# Substitutions in a helical minibinder against thymidylate kinase

The starting design was a 76-residue minibinder that rested two of its helices against a bacterial thymidylate kinase. All structures and outcomes here were computed, and no binding was tested by experiment.

Target sequence: MGGKLIVFEGVEGCGKTSQMQLCSQWLESLGVSVVVTREPGGTELGLHLRRLLLEKAEDKPVAEVTELLLYAADRSQHVEQELKPNLAAGKYILCDRYTDSTIAYQGYGRGLNMSLINQLNYIATAGLESDLTIWLDIDVEVGLTRKRGDGIALDRIEQETIAFHRRVQQGYAELAASYPSRIVRVDGSLSKEAVQQVIQEILRVHLKGLP

Starting binder: MNDLEEFYRMFLSIVQKIAENDDEDEFREEFSALKKALDKYGYQDLASAFKEALYLLLEASGNINEDFFKDLFSSQ

The two are predicted to dock like this:
Amino acid sequence: MGGKLIVFEGVEGCGKTSQMQLCSQWLESLGVSVVVTREPGGTELGLHLRRLLLEKAEDKPVAEVTELLLYAADRSQHVEQELKPNLAAGKYILCDRYTDSTIAYQGYGRGLNMSLINQLNYIATAGLESDLTIWLDIDVEVGLTRKRGDGIALDRIEQETIAFHRRVQQGYAELAASYPSRIVRVDGSLSKEAVQQVIQEILRVHLKGLP
Amino acid sequence: MNDLEEFYRMFLSIVQKIAENDDEDEFREEFSALKKALDKYGYQDLASAFKEALYLLLEASGNINEDFFKDLFSSQ
């Protein structure tokens, strides 16, 4: 059984963390070797980059193009140090965010040049694409309410306006429409258990070799 | 030309050297070459973004050398 890169995408509060934990447990119960990781922050250098990118900079906000360059640098490190070696070892990878996040957030959300984003994604990944991306589709206001109810301080991205997050969600919708064989929408408003059942069926259909 | 690809790969090489705690002299010449190339080809907004990204990375990793950074990016 070869390695598979399975990416989870969505706006904040859409349930990626809990669904990925359940998926990991399920795949392990089937005898599949699983690595759970994230972007940014999936490597030692990536932890520093994650702090830079998500911590609030009260006095000097990070310029948007600088932000994009740092996300792509984190991705490059993560692809080389974590993704490629684990795929070559035949492992399944569950990855919290990947190239589609940059398109949705920096492209649709911030309005940065899409040609630039696509080039940086290609350079950072050396062309490595997900085998499957699961988009957890939830209403933006519901997702933000969930995050604010956690008692955890909002990061820089979570503090953006509702209008920003609506553009991000539109970005995911357009990506899913453009790449239906790679990006599969899941209704994130269903119960936690129902969402997981849908995800498991999607994996069985798309990834041969699962019982 | 894939000018962006060449420039960004030079930047990623510098980022890797910072991650490995390489001697600052080793990436000084690489970054000066990158800056010169960006200035020559009219990528000034990217040059500013590369400088800011490098500074932030050095600060976050604890490898700040303000004199090195100032010398490297001092303008005429």

On binder helix 1, L4, E5, Y8 and R9 covered a largely nonpolar patch around target L116, L120 and I123. Y8 also hydrogen-bonded to the backbone of target L69 and A73, L12 lay against target A73 and S76, and Q16 hydrogen-bonded to target Q77. Binder helix 3 ran from target V65, T66, L69 and L70 toward H48, L49 and L52.

Each design was compared with the parent sequence, meaning the best design up to that point. Substitutions always refer to the binder.

## L12E + Q16Y + A53Q

L12E + Q16Y + A53Q was far inferior to the parent sequence by the score, and no reliable pose emerged. Binder L12 had packed against target A73 and S76, and binder A53 against target L70. Polar groups may have been costly to bury there, while tyrosine replaced the hydrogen-bonding partner of target Q77. The three effects could not be separated.

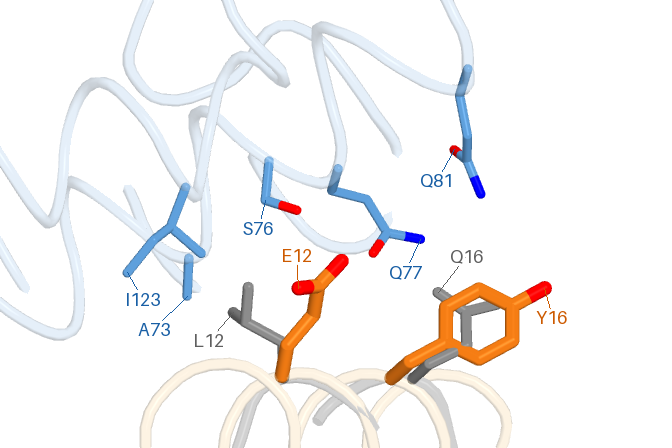
L12E and Q16Y laid onto the parent's pose near target A73, S76 and Q77, with old side chains gray, new ones orange and target residues blue. Each close-up shows one of several predicted models, with close polar atoms joined by dashes; some don't hold up in repeat predictions, and the text doesn't count them.

## Q16D + L56I

With Q16D + L56I, predicted binding was much weaker and the binder could not be placed with confidence. Aspartate may have been too short to reach target Q77. On helix 3, isoleucine branches closer to the backbone than leucine and may have fitted poorly against target L52 and V62.

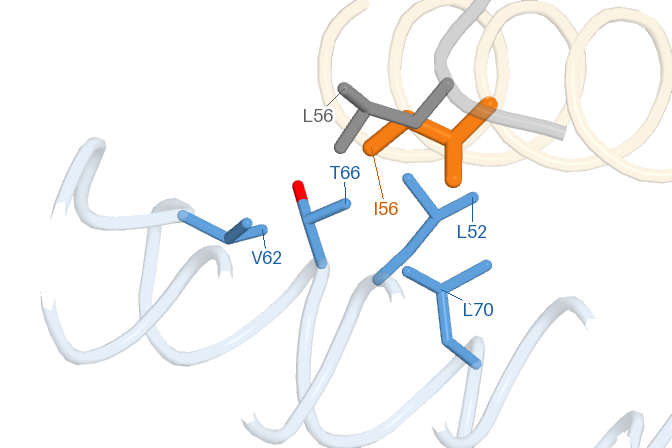
L56I beside target L52, V62, T66 and L70.

## Y8I + A49T

Y8I + A49T scored about level with the parent sequence. Binder I8 kept contact with target L120 and I123 but lost the tyrosine's hydrogen bonds and its packing on target L69 and A72. Binder T49 reached beyond target V65 to T66 and L69, so gains may have offset losses. Neither substitution was kept.

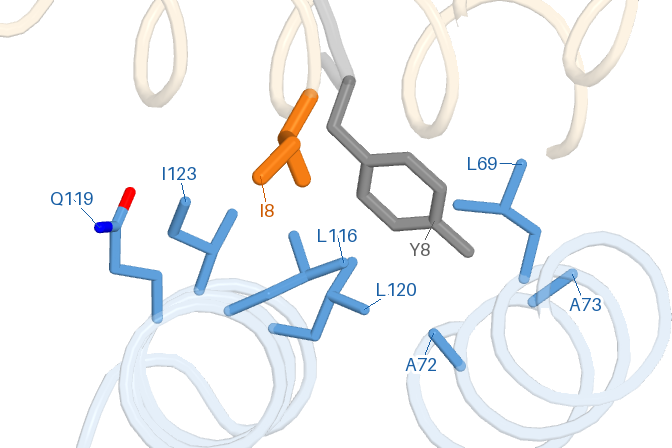
Y8I among target L69, A72, A73, L120 and I123.

## L12Q + F50L

Predicted binding fell sharply for L12Q + F50L, which gave no dependable pose. Position 12 again turned polar opposite target A73 and S76, and position 50 lost the ring that had covered target L69. Either loss of nonpolar packing could have been responsible.

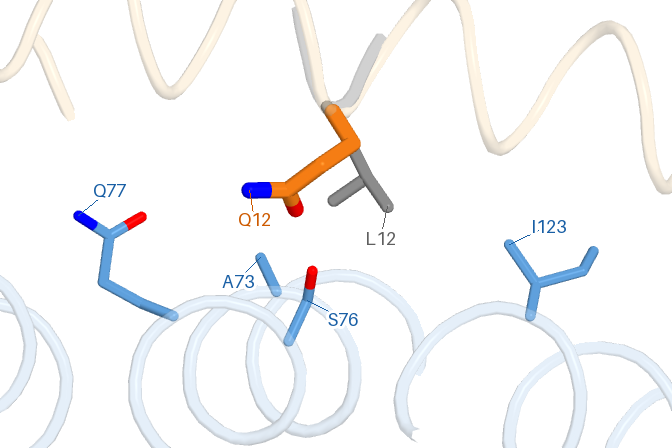
L12Q laid onto the parent's pose, facing target A73, S76 and Q77.

## L12M + Q16E + L57F

L12M + Q16E + L57F was also far inferior by the score, with its placement uncertain. Methionine kept position 12 nonpolar, but glutamate brought a charge beside target Q77, and phenylalanine added bulk where leucine had met target L49. No single cause could be assigned.

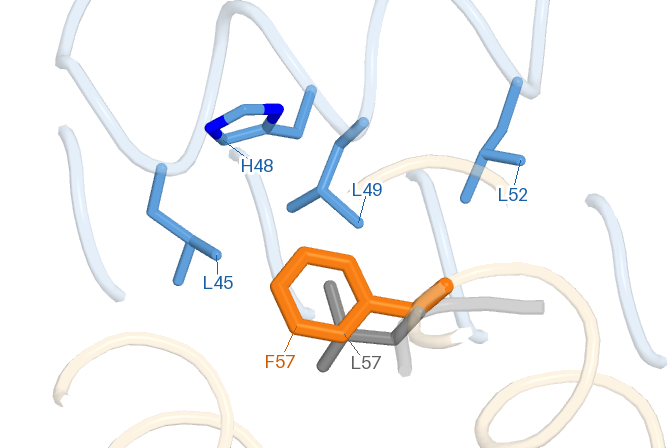
L57F near target L45, H48, L49 and L52.

## E52Q + A60E

E52Q + A60E strengthened predicted binding and became the parent sequence. Binder Q52 retained the hydrogen bond to target T66 and added others to the backbone of target P61 and A63. Unlike a charged glutamate, a glutamine amide can donate to backbone carbonyls, which plausibly suited this loop.

Binder A60 had touched target L52 and hydrogen-bonded to target H48 through its backbone. E60 packed against both, hydrogen-bonded to that histidine and formed a salt bridge with target R51. Both helix 3 substitutions gained polar partners, so neither earned sole credit.

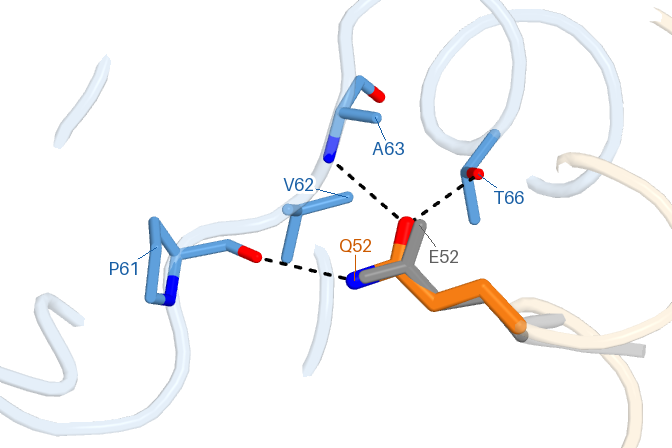
E52Q beside target P61, V62, A63 and T66.

## N21G + L57V

For N21G + L57V, predicted binding was weaker. Binder L57 had packed against target L49, L52 and L70, which the shorter valine only grazed. That loss was the likelier explanation, although glycine at loop position 21, which made no stable target contact, could have affected the fold.

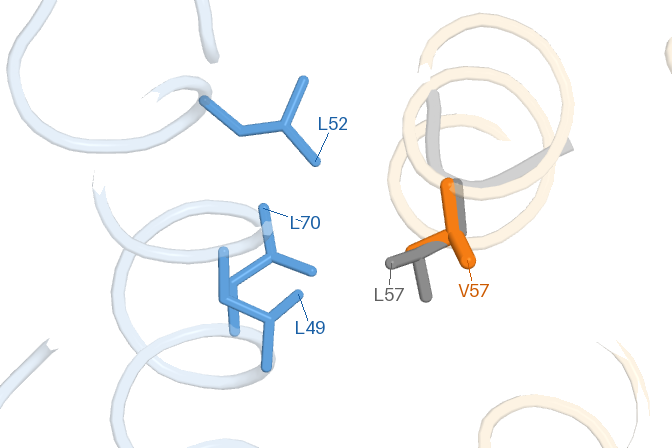
L57V facing target L49, L52 and L70.

## A49L + L57V + E59N

A49L + L57V + E59N proved far inferior by the score and yielded no trustworthy pose. Besides shortening position 57, it removed the charge that binder E59 had paired with target K60. Leucine may also have crowded the spot where binder A49 sat close to target V65 and T66.

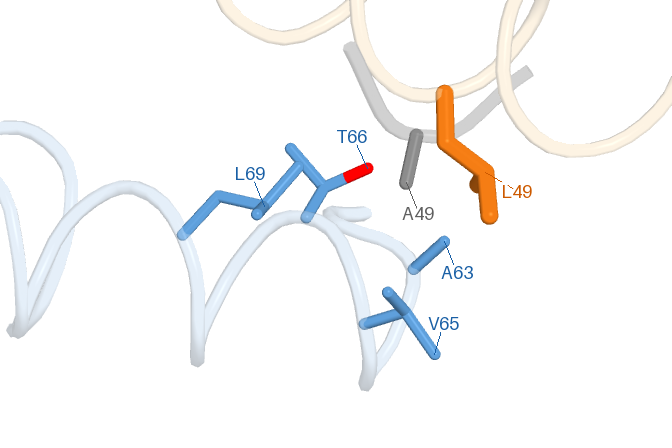
A49L next to target A63, V65, T66 and L69.

## L4Y + E5D + E60M

Much weaker predicted binding followed L4Y + E5D + E60M. On helix 1, L4 had packed against target L116 and Q119, whereas Y4 only brushed the glutamine. Binder D5 still met target I123, but binder Y8 lost its hydrogen bonds to the target backbone. Binder M60 packed against target H48, L49 and L52 but gave up the hydrogen bond and the salt bridge to target R51. Extra nonpolar contact apparently did not offset these combined losses.

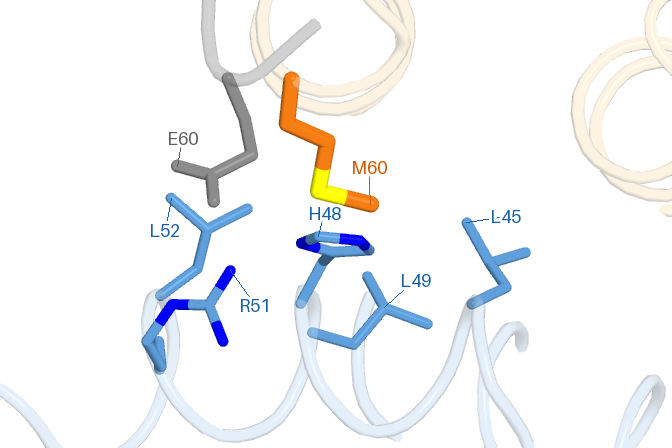
E60M among target H48, L49, R51 and L52.

## A49M + A53W + L57W

A49M + A53W + L57W was far inferior to the parent sequence by the score, and no convincing pose was found. All three substitutions enlarged the face of helix 3 that had lain against target V65, T66, L70 and L49. Together they probably left too little room for the helix to approach.

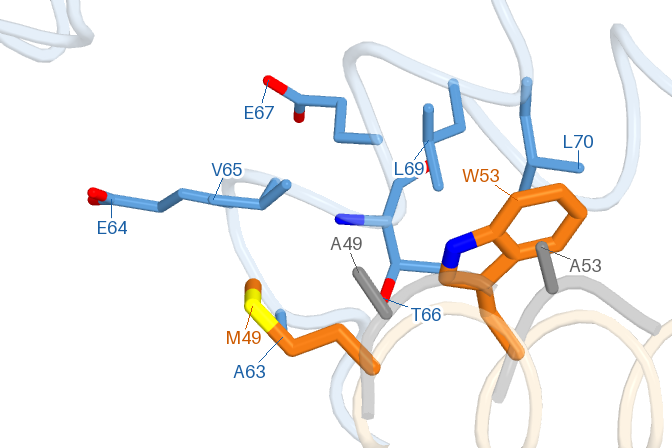
A49M and A53W laid onto the parent's pose near target V65, T66, L69 and L70.

## L4V + A19L

L4V + A19L weakened predicted binding. At the start of helix 1, valine scarcely reached target L116 and Q119. At the other end, L19 extended the alanine's contact with target L45 to H48 and L49, but binder L57 lost its contact with that last leucine. The added packing may therefore have displaced existing packing.

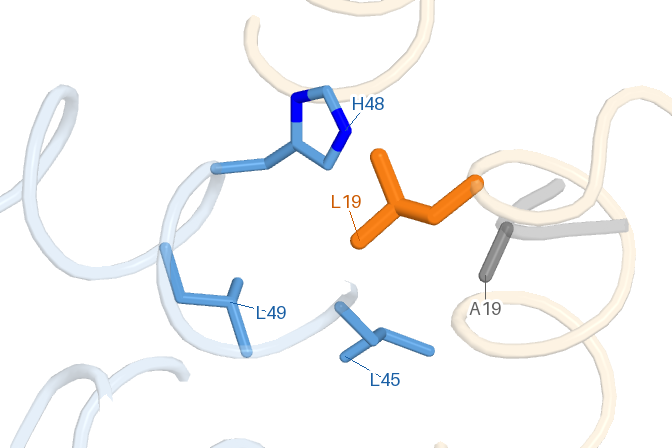
A19L against target L45, H48 and L49.

## Y8F + S61F

Y8F + S61F was superior by the score and became the parent sequence. Binder F8 gave up the tyrosine's hydrogen bonds but kept its packing on target L69, A72, L120 and I123, suggesting that the hydroxyl was dispensable. On helix 3, S61 had made no lasting contact, whereas F61 covered target L45 and H48. That new packing plausibly helped, although it was never tested alone and binder R9, A19 and L57 each lost a contact.

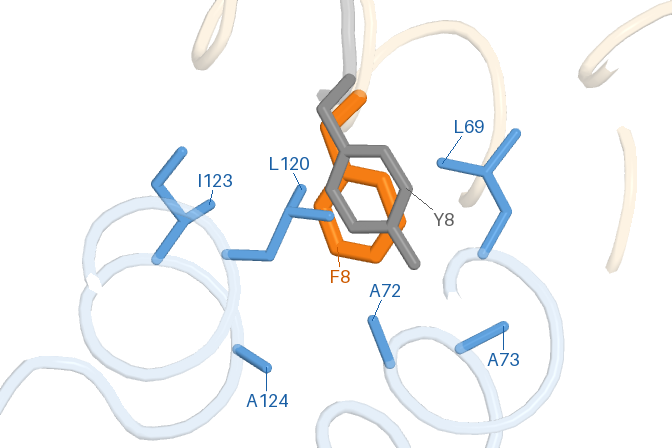
Y8F surrounded by target L69, A72, A73, L120 and I123.

## F11T + E59I

Predicted binding was much weaker with F11T + E59I. Binder F11 had only skimmed target L69 and A73, and threonine made no stable contact. Binder F8 moved off target L69, hinting that F11 had supported the packing of helix 1. Isoleucine at position 59 also abolished the salt bridge to target K60.

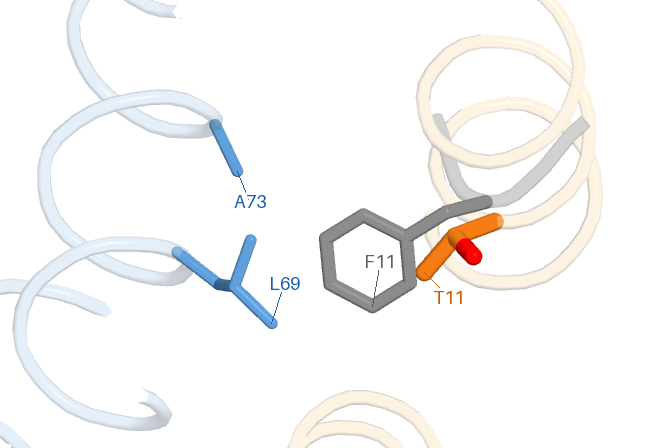
F11T near target L69 and A73.

## F11A + L12F

F11A + L12F came out far inferior by the score. Binder F12 added target A72, I123 and A124 to the leucine's partners, yet binder L4 lost target L116 and L120, and binder F8 lost target A72. The larger ring may have shifted helix 1, or removing F11 may have undermined it. The contacts alone did not explain the size of the drop.

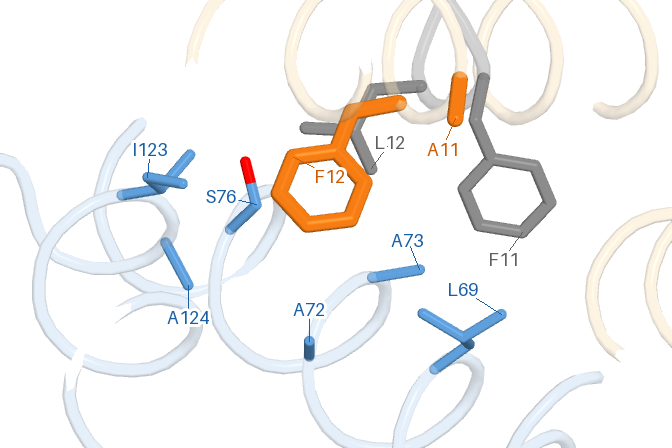
L12F and F11A beside target L69, A72, A73, S76, I123 and A124.

## L12M + Q16I + F27L

L12M + Q16I + F27L gave stronger predicted binding and was carried forward. Binder M12 packed against target A73 and S76 as leucine had, while I16 lost the hydrogen bond to target Q77 and hardly touched it. Position 27, on helix 2, had no stable target contact before or after. Binder F8 traded target L69 for A73 and S76. These contacts did not clearly explain the gain, but they suggested that methionine was acceptable at position 12 and the hydrogen bond at 16 optional.

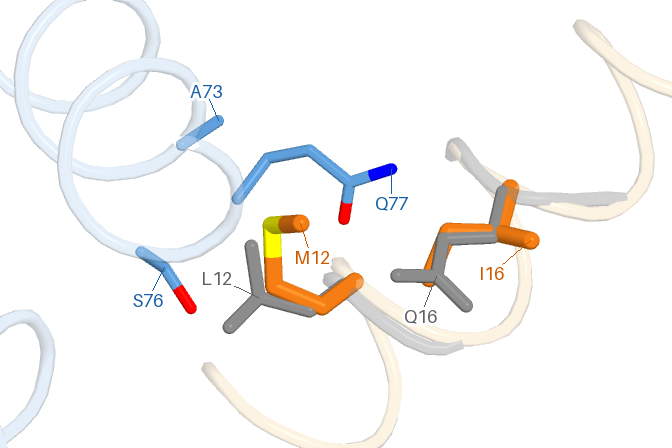
L12M and Q16I facing target A73, S76 and Q77.

## The resulting binder

The best design carried Y8F + L12M + Q16I + F27L + E52Q + A60E + S61F. It was far superior to the starting design by the score, and its interface was predicted with confidence.

Final binder: MNDLEEFFRMFMSIVIKIAENDDEDELREEFSALKKALDKYGYQDLASAFKQALYLLLEEFGNINEDFFKDLFSSQ

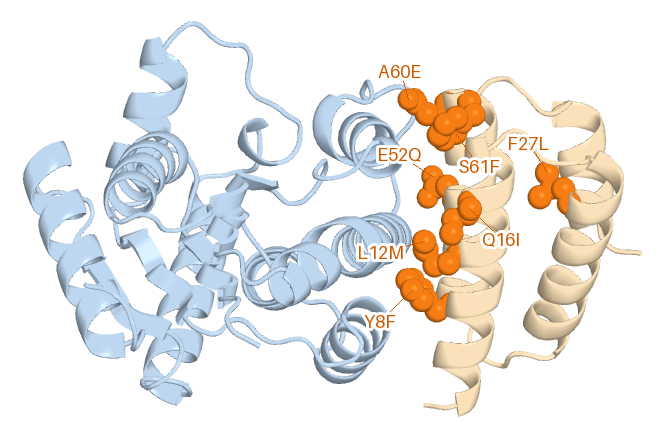
The whole final complex, with the target pale blue, the binder pale orange and side chains that differ from the start as orange spheres.

## What this target wants from a binder

The predictions favored nonpolar packing along binder helix 1: leucine at 4 against target L116 and L120, phenylalanine at 8 near target A72 and I123, and leucine or methionine at 12 over target A73 and S76. On helix 3, they favored small residues at 49 and 53, close to target V65, T66 and L70. The best design also had phenylalanine at 50 on target L69, leucines at 56 and 57 on target L52, and phenylalanine at 61 over target L45 and H48.

The favored polar residues had specific partners. Binder Q52 met target T66 and the neighboring loop backbone, binder E59 paired with target K60, and binder E60 engaged target H48 and R51.

The predictions argued against polar residues at binder position 12, bulk at 49 and 53, replacing the leucines at 4 and 57, shrinking F11, and removing either glutamate's charge at 59 or 60. Because every design combined substitutions, these preferences were inferences from groups of changes.